Engineer: The target is the CarD-like/TRCF RNAP-interacting domain-containing protein from Tissierellia.

Target sequence: MYEIGDKIVYTIHGAGTIIDIQEIEILGNKESYYILQLPINDITVSVPVSDSEGIRPVISKEEGKKVIEILESDTSEMSKNWGKRYRENLEHMKTGNIFEIADIVRNLSVLNEEKGLSASEKKMLDNAKRVMVSELIIAGSLTKEEAIEMIDDAISLE

Starting minibinder: MSEELSDDELFEAAQEVAQPLLENDKAGNPKLTEQFQKIFEKFEENFDEFDYKMFHSYAITAIINFQIEQKRKKKQ

The predicted pose of the binder on its target:
């Protein structure tokens, strides 16, 4: 459905540009893959063409402004039970919905400042930030440094 | 409880799975194919869905990059 040159998001890796499409046989199975170049580390990843739930178009510049507004807003309600909170956040990470990811980044960043995060929550925050940075780079035509600074400034109440 | 691996650790684990395949060009070997399948199943059973998808994606990427390079060598 997408072509070379298209900009897409793959939920686990974030936003990138399709630079090739390849059919490969692994373990007796032939499947087609998009070869996605990610902007942060200049690496490529392979995205199954059949994974329609994991693939979406990159958000608009206007939606990028909405992401920033979410980061600037007050934290949303999270479960008081650590296990339930982690599972709920993990499900939002799986959807790849950038607004839900922005909510996670804001909430965990504030929690980290107040009392620190567990190792699992630090990993989740790092993953969420990486996904969001990649999408802001492409949606806003930003450098990596500009995107990171924009996110950090939006969360800071200095 | 899933084992907690960093993104770098998942990437390295994926390279270890892909490396024998890349070096020997024996992807169709029944015994090697079975070995790969068992490793993927073990990862799927022992890690959460997010980590498994990351691992799988890195491993597939390594295999694809090898195949792309092989195509270039044949054209030269």
């Amino acid at each position: 459905m997408y072509e070379i040159g298209d900009k897409i998001v793959y939920t686990i890796h974030g936003a990138g540009t399709i630079i090739d499409i390849q059919e490969i046989e692994i373990l007796g199975n032939k499947e087609s893959y998009y070869i996605l170049q990610l902007p942060i580390n200049d690496i490529t990843v392979s995205v199954p063409v059949s994974d329609s739930e994991g693939i979406r178009p990159v958000i608009s510049k206007e939606e990028g402004k909405k992401v920033i507004e979410i980061l600037e807003s007050d934290t949303s309600e999270m479960s008081k039970n650590w296990g339930k909170r982690y599972r709920e956040n993990l499900e939002h990470m799986k959807t790849g919905n950038i607004f839900e990811i922005a909510d996670i980044v804001r909430n965990l960043s504030v929690l980290n400042e107040e009392k620190g995060l567990s190792a699992s929550e630090k990993k989740m925050l790092d993953n969420a930030k990486r996904v969001m940075v990649s999408e802001l780079i492409i949606a806003g035509s930003l450098t990596k440094e500009e995107a990171i600074e924009m996110i950090d400034d939006a969360i800071s109440l200095e | 409880m899933s084992e907690e691996l960093s993104d770098d650790e998942l990437f390295e684990a994926a390279q270890e799975v892909a490396q024998p395949l890349l070096e020997n060009d024996k992807a169709g070997n029944p015994k090697l194919t079975e070995q790969f399948q068992k490793i993927f199943e073990k990862f799927e059973e022992n890690f959460d869905e997010f980590d498994y998808k990351m691992f799988h994606s890195y491993a597939i990427t390594a295999i694809i990059n090898f195949q792309i390079e092989q195509k270039r060598k044949k054209k030269q």

Analyst: All structures and binding outcomes here are computed predictions, not assay measurements.

Engineer: What happens with the binder swaps T33G in helix 2 and M54V in helix 3?

Analyst: They are predicted to improve binding, and this variant becomes the working design. G33 only grazes target L27, where threonine packed, and V54 keeps target I12 but loses H13. These thinner contacts don't explain the gain, though a new salt bridge from binder D7 to target R130 may contribute.

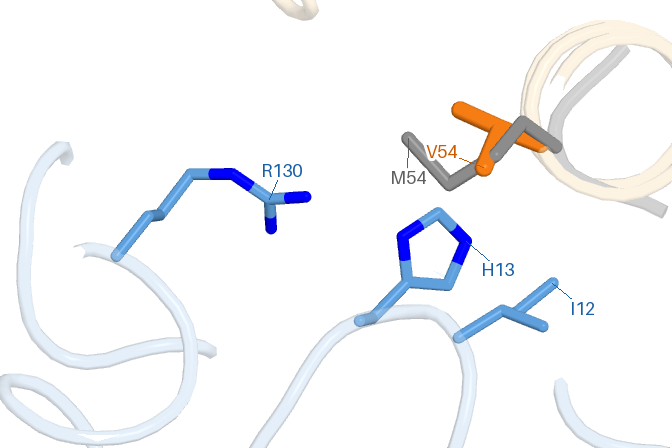
M54V beside target I12, H13 and R130, with the old side chain gray, the new one orange and target residues blue. Throughout, dashed lines are the polar contacts of just the one model drawn; the text counts only contacts that most of the models share.

Engineer: How about E4A in the N-terminal loop with S57E in helix 3?

Analyst: The pair is predicted to impair binding severely, and no reliable complex emerges. Binder E4 hydrogen-bonded to target S120, and binder S57 to target H13. Alanine cannot make that side-chain bond, and glutamate may be too long to replace serine.

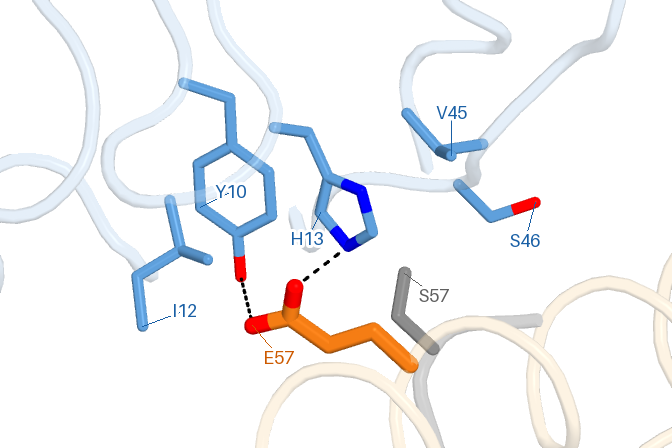
S57E among target Y10, I12, H13, V45 and S46.

Engineer: And D8T in helix 1 with Y58N in helix 3?

Analyst: Predicted binding is again badly impaired, leaving the binder's placement uncertain. Binder D8 had no stable partner, whereas Y58 lay against target H13 and V45. Trading that broad ring for a small amide is the likelier cause.

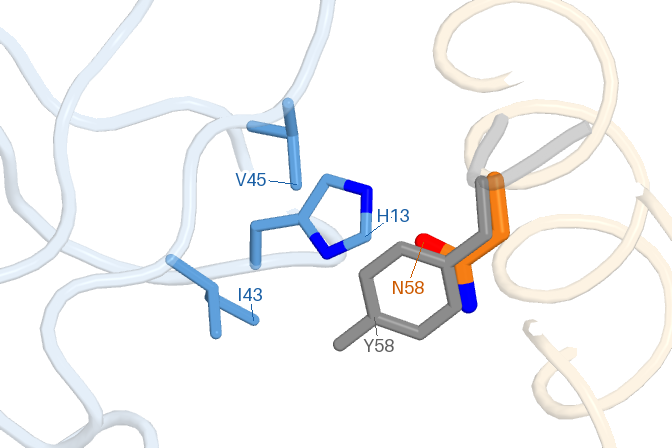
Y58N near target H13, I43 and V45.

Engineer: What do G28D in a loop and I60T in helix 3 do?

Analyst: They leave predicted binding about level, so neither is kept. Position 28 stays off the target. Binder I60 rested on target I26 and Y33, which the smaller, more polar threonine only brushes, apparently at little cost.

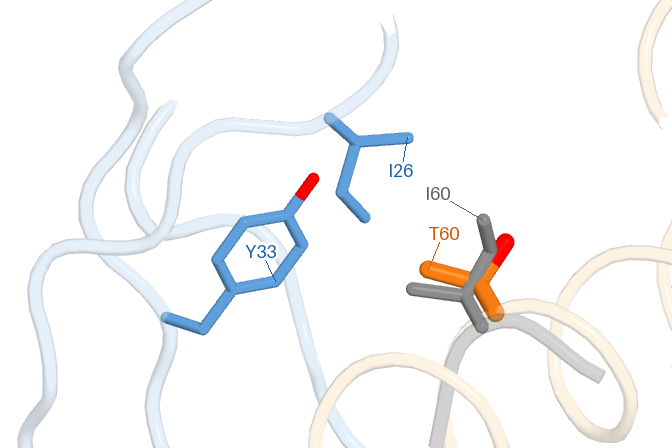
I60T with target I26 and Y33.

Engineer: What about F11Y in helix 1 and T61S in helix 3?

Analyst: This variant is predicted to improve binding, and both swaps carry forward. Y11 settles against target I43, where phenylalanine had no lasting contact. S61 preserves threonine's packing on target V45 and its hydrogen bond to the S46 backbone. Binder N65 also gains a hydrogen bond to target T44, and binder I68 reaches target I35, so the benefit may be distributed.

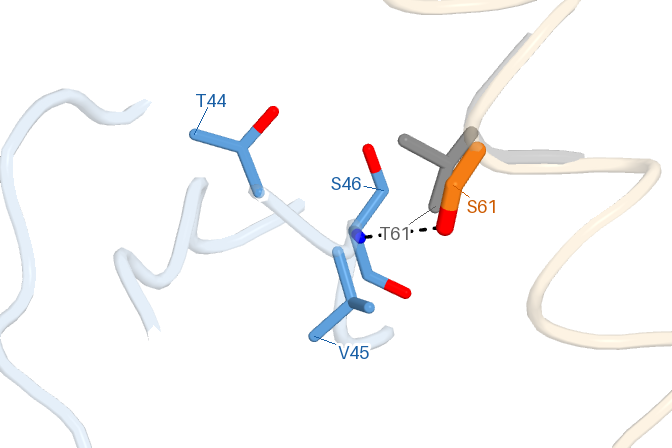
T61S alongside target T44, V45 and S46.

Engineer: How do K53W and S57N, both in helix 3, fare?

Analyst: They are predicted to impair binding sharply, with no dependable bound structure. Binder K53 lay on target I12, and binder S57 bonded to target H13. Both replacements are bulkier, so crowding is plausible, but either could be responsible.

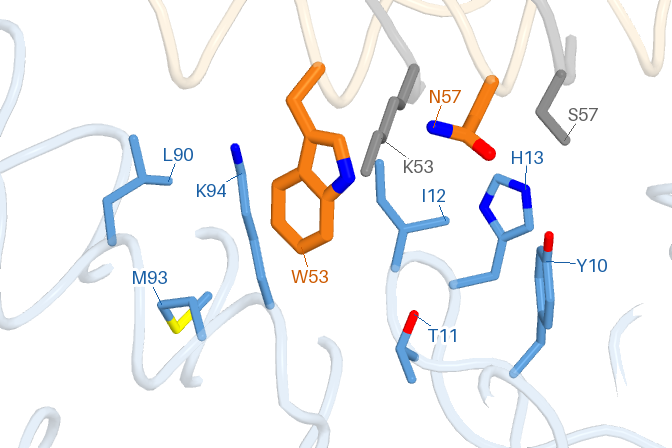
K53W and S57N near target I12, H13, L90, M93 and K94.

Engineer: Suppose the binder takes E4R, plus E49F in helix 3?

Analyst: That is predicted to impair binding. R4 trades the hydrogen bond to target S120 for packing on Y86 and K123. F49 still touches target K94 but, being uncharged, loses glutamate's salt bridge. Those lost polar interactions may outweigh the new packing.

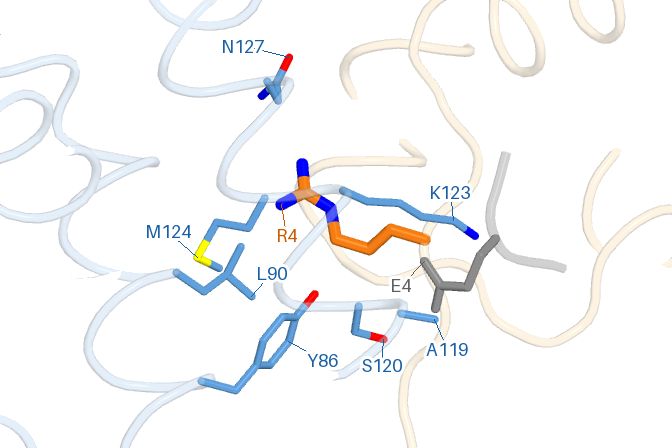
E4R among target Y86, S120 and K123.

Engineer: What comes of K42E in helix 2 and I64V in helix 3?

Analyst: Binding is predicted to improve, and both join the working design. Position 42 has no stable target contact either way. V64, a carbon smaller, keeps target I24, Y33 and S46 while releasing I26. Binder F50 gains target N127 and binder Q67 gains target I24, perhaps because the helix seats differently.

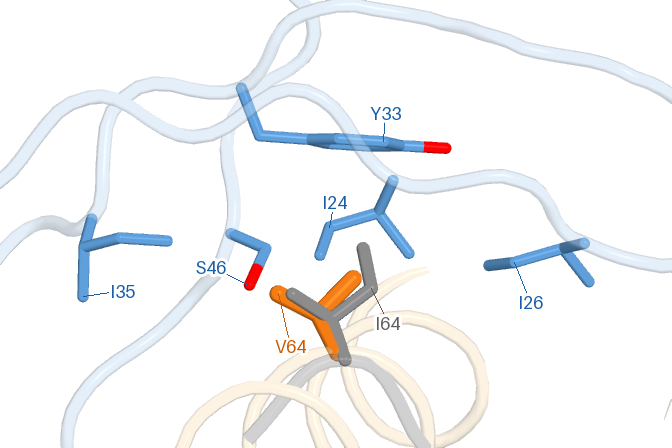
I64V surrounded by target I24, I26, Y33, I35 and S46.

Engineer: And E4M with Y58L?

Analyst: Together they are predicted to impair binding greatly. M4 lies against target S120 and K123, without glutamate's hydrogen bond to S120. L58 retains target H13 but not V45, suggesting that leucine cannot span the surface the ring covered.

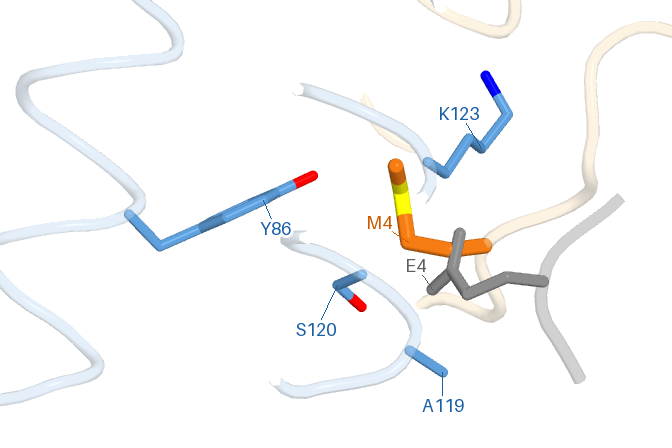
E4M beside target Y86, A119, S120 and K123.

Engineer: What if Y58L comes with K53A?

Analyst: This also is predicted to impair binding heavily. A53 still touches target I12, as lysine did, while L58 again keeps target H13 and loses V45.

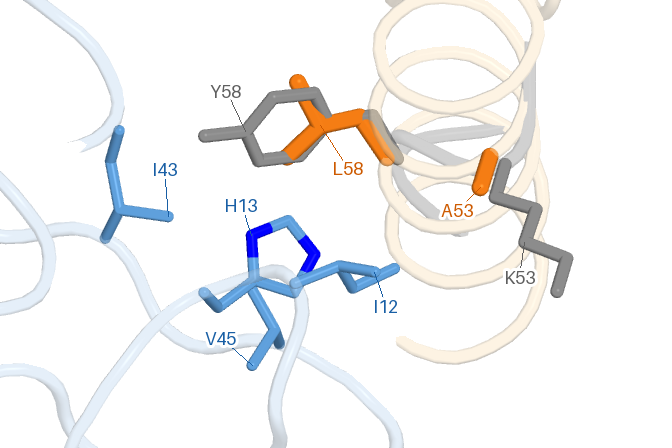
Y58L and K53A with target I12, H13, I43 and V45.

Engineer: And Y58L with L5M in the N-terminal loop?

Analyst: Another large impairment is predicted. M5 preserves the backbone hydrogen bond to target K123, and L58 once more misses target V45. Y58L never appears alone, but its repeated showing with different partners suggests that hydrophobicity cannot substitute for tyrosine's shape.

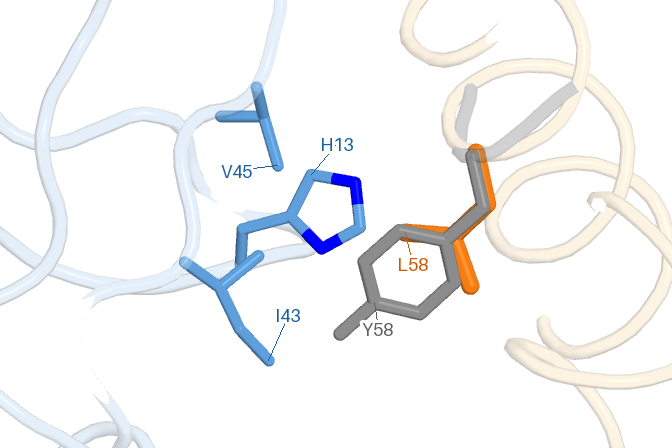
Y58L next to target H13, I43 and V45.

Engineer: How does L10A in helix 1 do with F36Y in helix 2?

Analyst: The variant is predicted to impair binding. Binder L10 skimmed target K123 and binder F36 skimmed target L27, and neither replacement holds a contact. Binder L5 also loses its backbone bond to target K123, and binder F50 shifts from target N127 to L90. These peripheral residues may help position others.

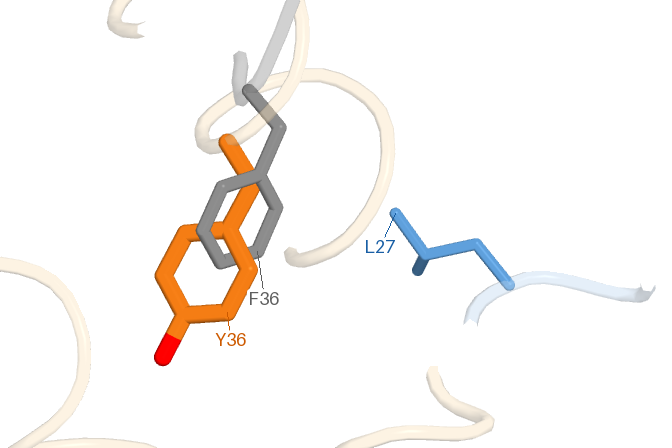
F36Y with target L27.

Engineer: What about E4P and V64E?

Analyst: They are predicted to impair binding markedly. P4 touches target A119 and K123 but loses the S120 hydrogen bond. E64 leaves target Y33 and S46 and lies against I24 and I35, where a charge is probably costly to shield from water. Binder N65 also loses its bond to target T44.

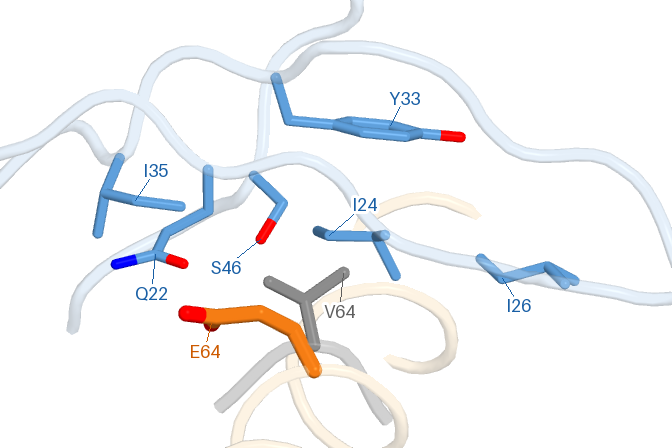
V64E among target I24, Y33, I35 and S46.

Engineer: What happens with E4M and, in helix 1, D7Y?

Analyst: This pair is predicted to improve binding and enters the working design. Position 4 moves from target A119 and S120 to M93, M124 and N127, a largely nonpolar patch suited to methionine. Y7 gives up aspartate's salt bridge to target R130, but packs against I12, N127, R130 and V131. It also hydrogen-bonds to the target I12 backbone and, through its own backbone, to target N127.

Binder D8 now pairs with target R130 and binder E9 with target K123, while binder L5 moves its backbone bond from target K123 to N127. E4M sat differently alongside Y58L, so its new fit may depend on this rearrangement.

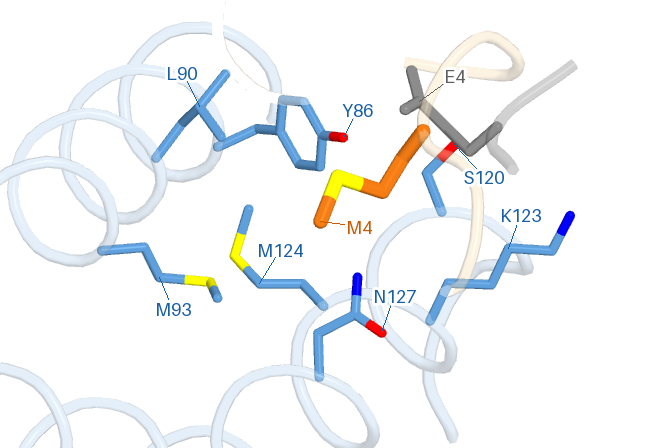
E4M near target M93, S120, M124 and N127, with the old binder laid onto the new pose.

Engineer: How about N29Q in a loop and N46K in helix 2?

Analyst: Predicted binding is essentially unchanged, and the working design stands. Neither position engages the target steadily before or after.

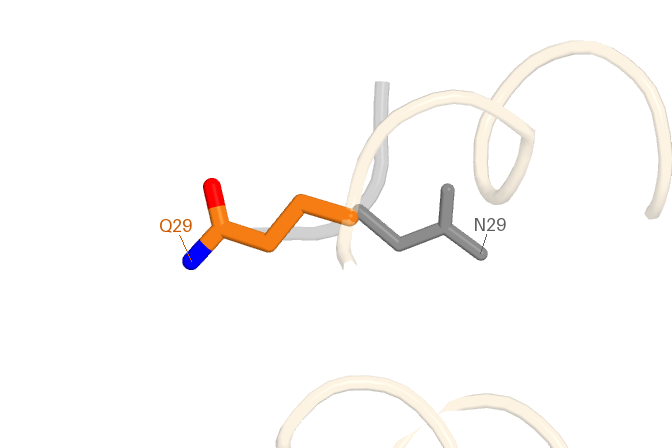
N29Q, with no target residue close enough to draw.

Engineer: And S6T in the N-terminal loop with L32M in helix 2?

Analyst: Binding is predicted to stay about the same, so neither is adopted. T6 rests on target K123, which serine only grazed, and position 32 remains uninvolved. Binder Y7 adds target H13, without evident benefit.

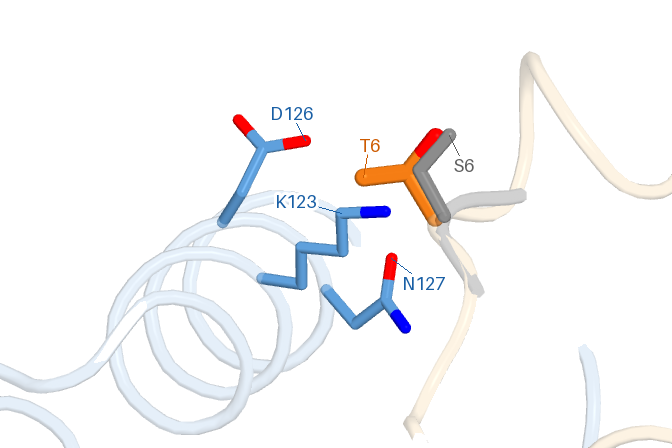
S6T beside target K123, D126 and N127.

Engineer: What do D48E, in the loop before helix 3, and I63M, within that helix, do?

Analyst: They make little difference to predicted binding and are not kept. The longer E48 packs against target L90, which aspartate just brushed. M63 keeps target I26 and adds L27, but binder I60 loses target I26, possibly offsetting the gains.

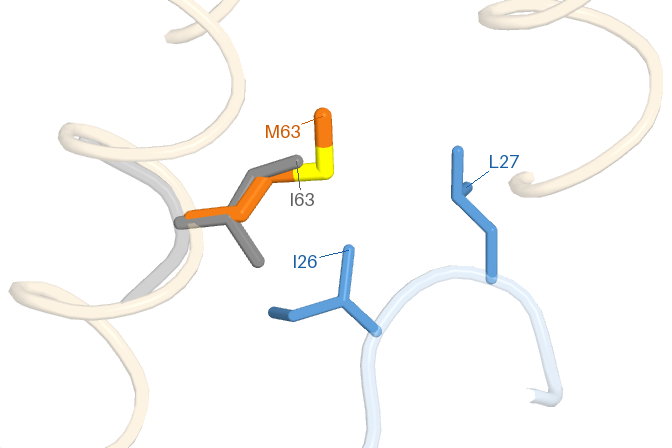
I63M with target I26 and L27.

Engineer: What about E3K in the N-terminal loop with V64R?

Analyst: That variant is predicted to impair binding strongly. K3 packs against target W82, Y86 and S120, where glutamate hardly reached S120. R64 forms a salt bridge with target D20, but exchanges Y33 and S46 for I35. Binder Q67 loses target I24 and E25, and binder S57 stops packing on target H13. Arginine's bulk may unseat the helix, costing more than a salt bridge repays.

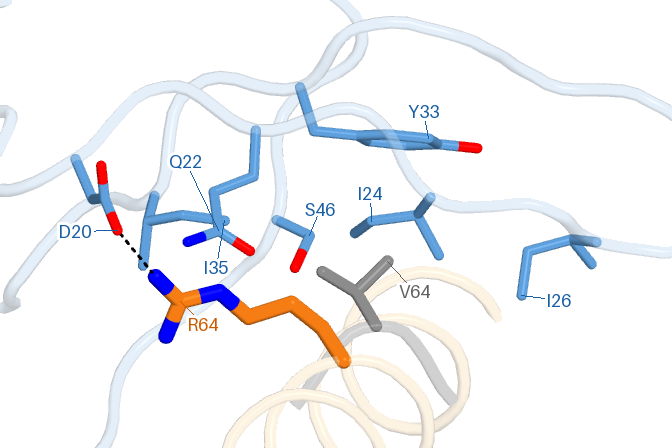
V64R among target D20, I24, Y33, I35 and S46.

Engineer: And D48P with I63V?

Analyst: Predicted binding holds roughly steady, so the working design stays. P48 sits more fully on target L90 than aspartate did, and V63 keeps isoleucine's contact with target I26. Both positions seem tolerant.

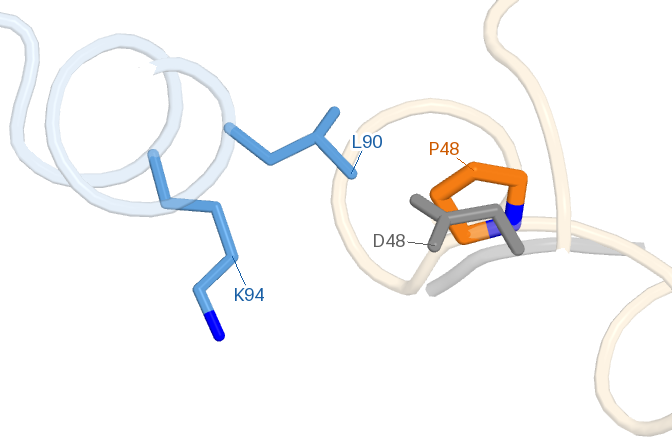
D48P near target L90 and K94.

Engineer: Which design is best overall?

Analyst: The one carrying E4M, D7Y, F11Y, T33G, K42E, M54V, T61S and I64V. It is predicted to bind far better than the start, with a confidently modelled interface.

Its sequence: MSEMLSYDELYEAAQEVAQPLLENDKAGNPKLGEQFQKIFEEFEENFDEFDYKVFHSYAISAIVNFQIEQKRKKKQ

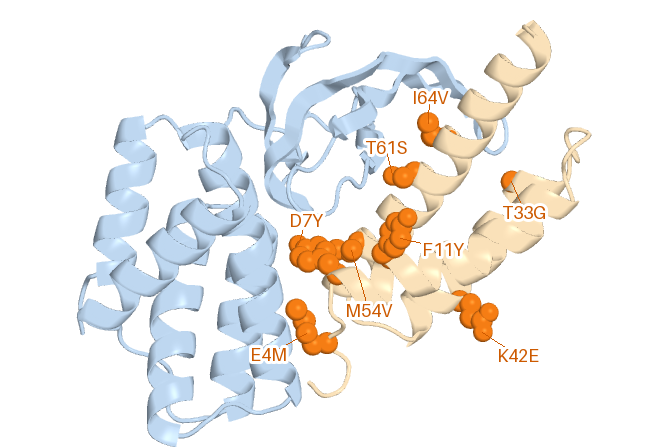
The whole final complex, with the target pale blue, the binder pale orange and side chains that differ from the start as orange spheres.

Engineer: What does this target want from a binder?

Analyst: The predictions favor a helix 3 with a small hydrogen-bonding serine at 57 against target H13, and tyrosine at 58 spanning target H13 and V45. A small hydroxyl residue at binder 61 suits the target S46 backbone. Compact hydrophobic residues at binder 60, 63 and 64 cover target I24, I26 and Y33, with some latitude at 60 and 63. At the helix's other end, binder E49 and F50 supply a negative charge for target K94 and a ring for target M93.

Near the binder's N-terminus, they favor methionine at 4 against target M93 and M124, together with tyrosine at 7 between target I12 and the helix bearing N127 and V131. Binder Y11 covers target I43, and acidic residues at binder 8 and 9 meet target R130 and K123.

They disfavor variants that remove the ring at binder 58, enlarge 57 or put either charge at 64. Because the swaps come in pairs, each of these preferences is an inference, firmest where a pattern recurs with different partners.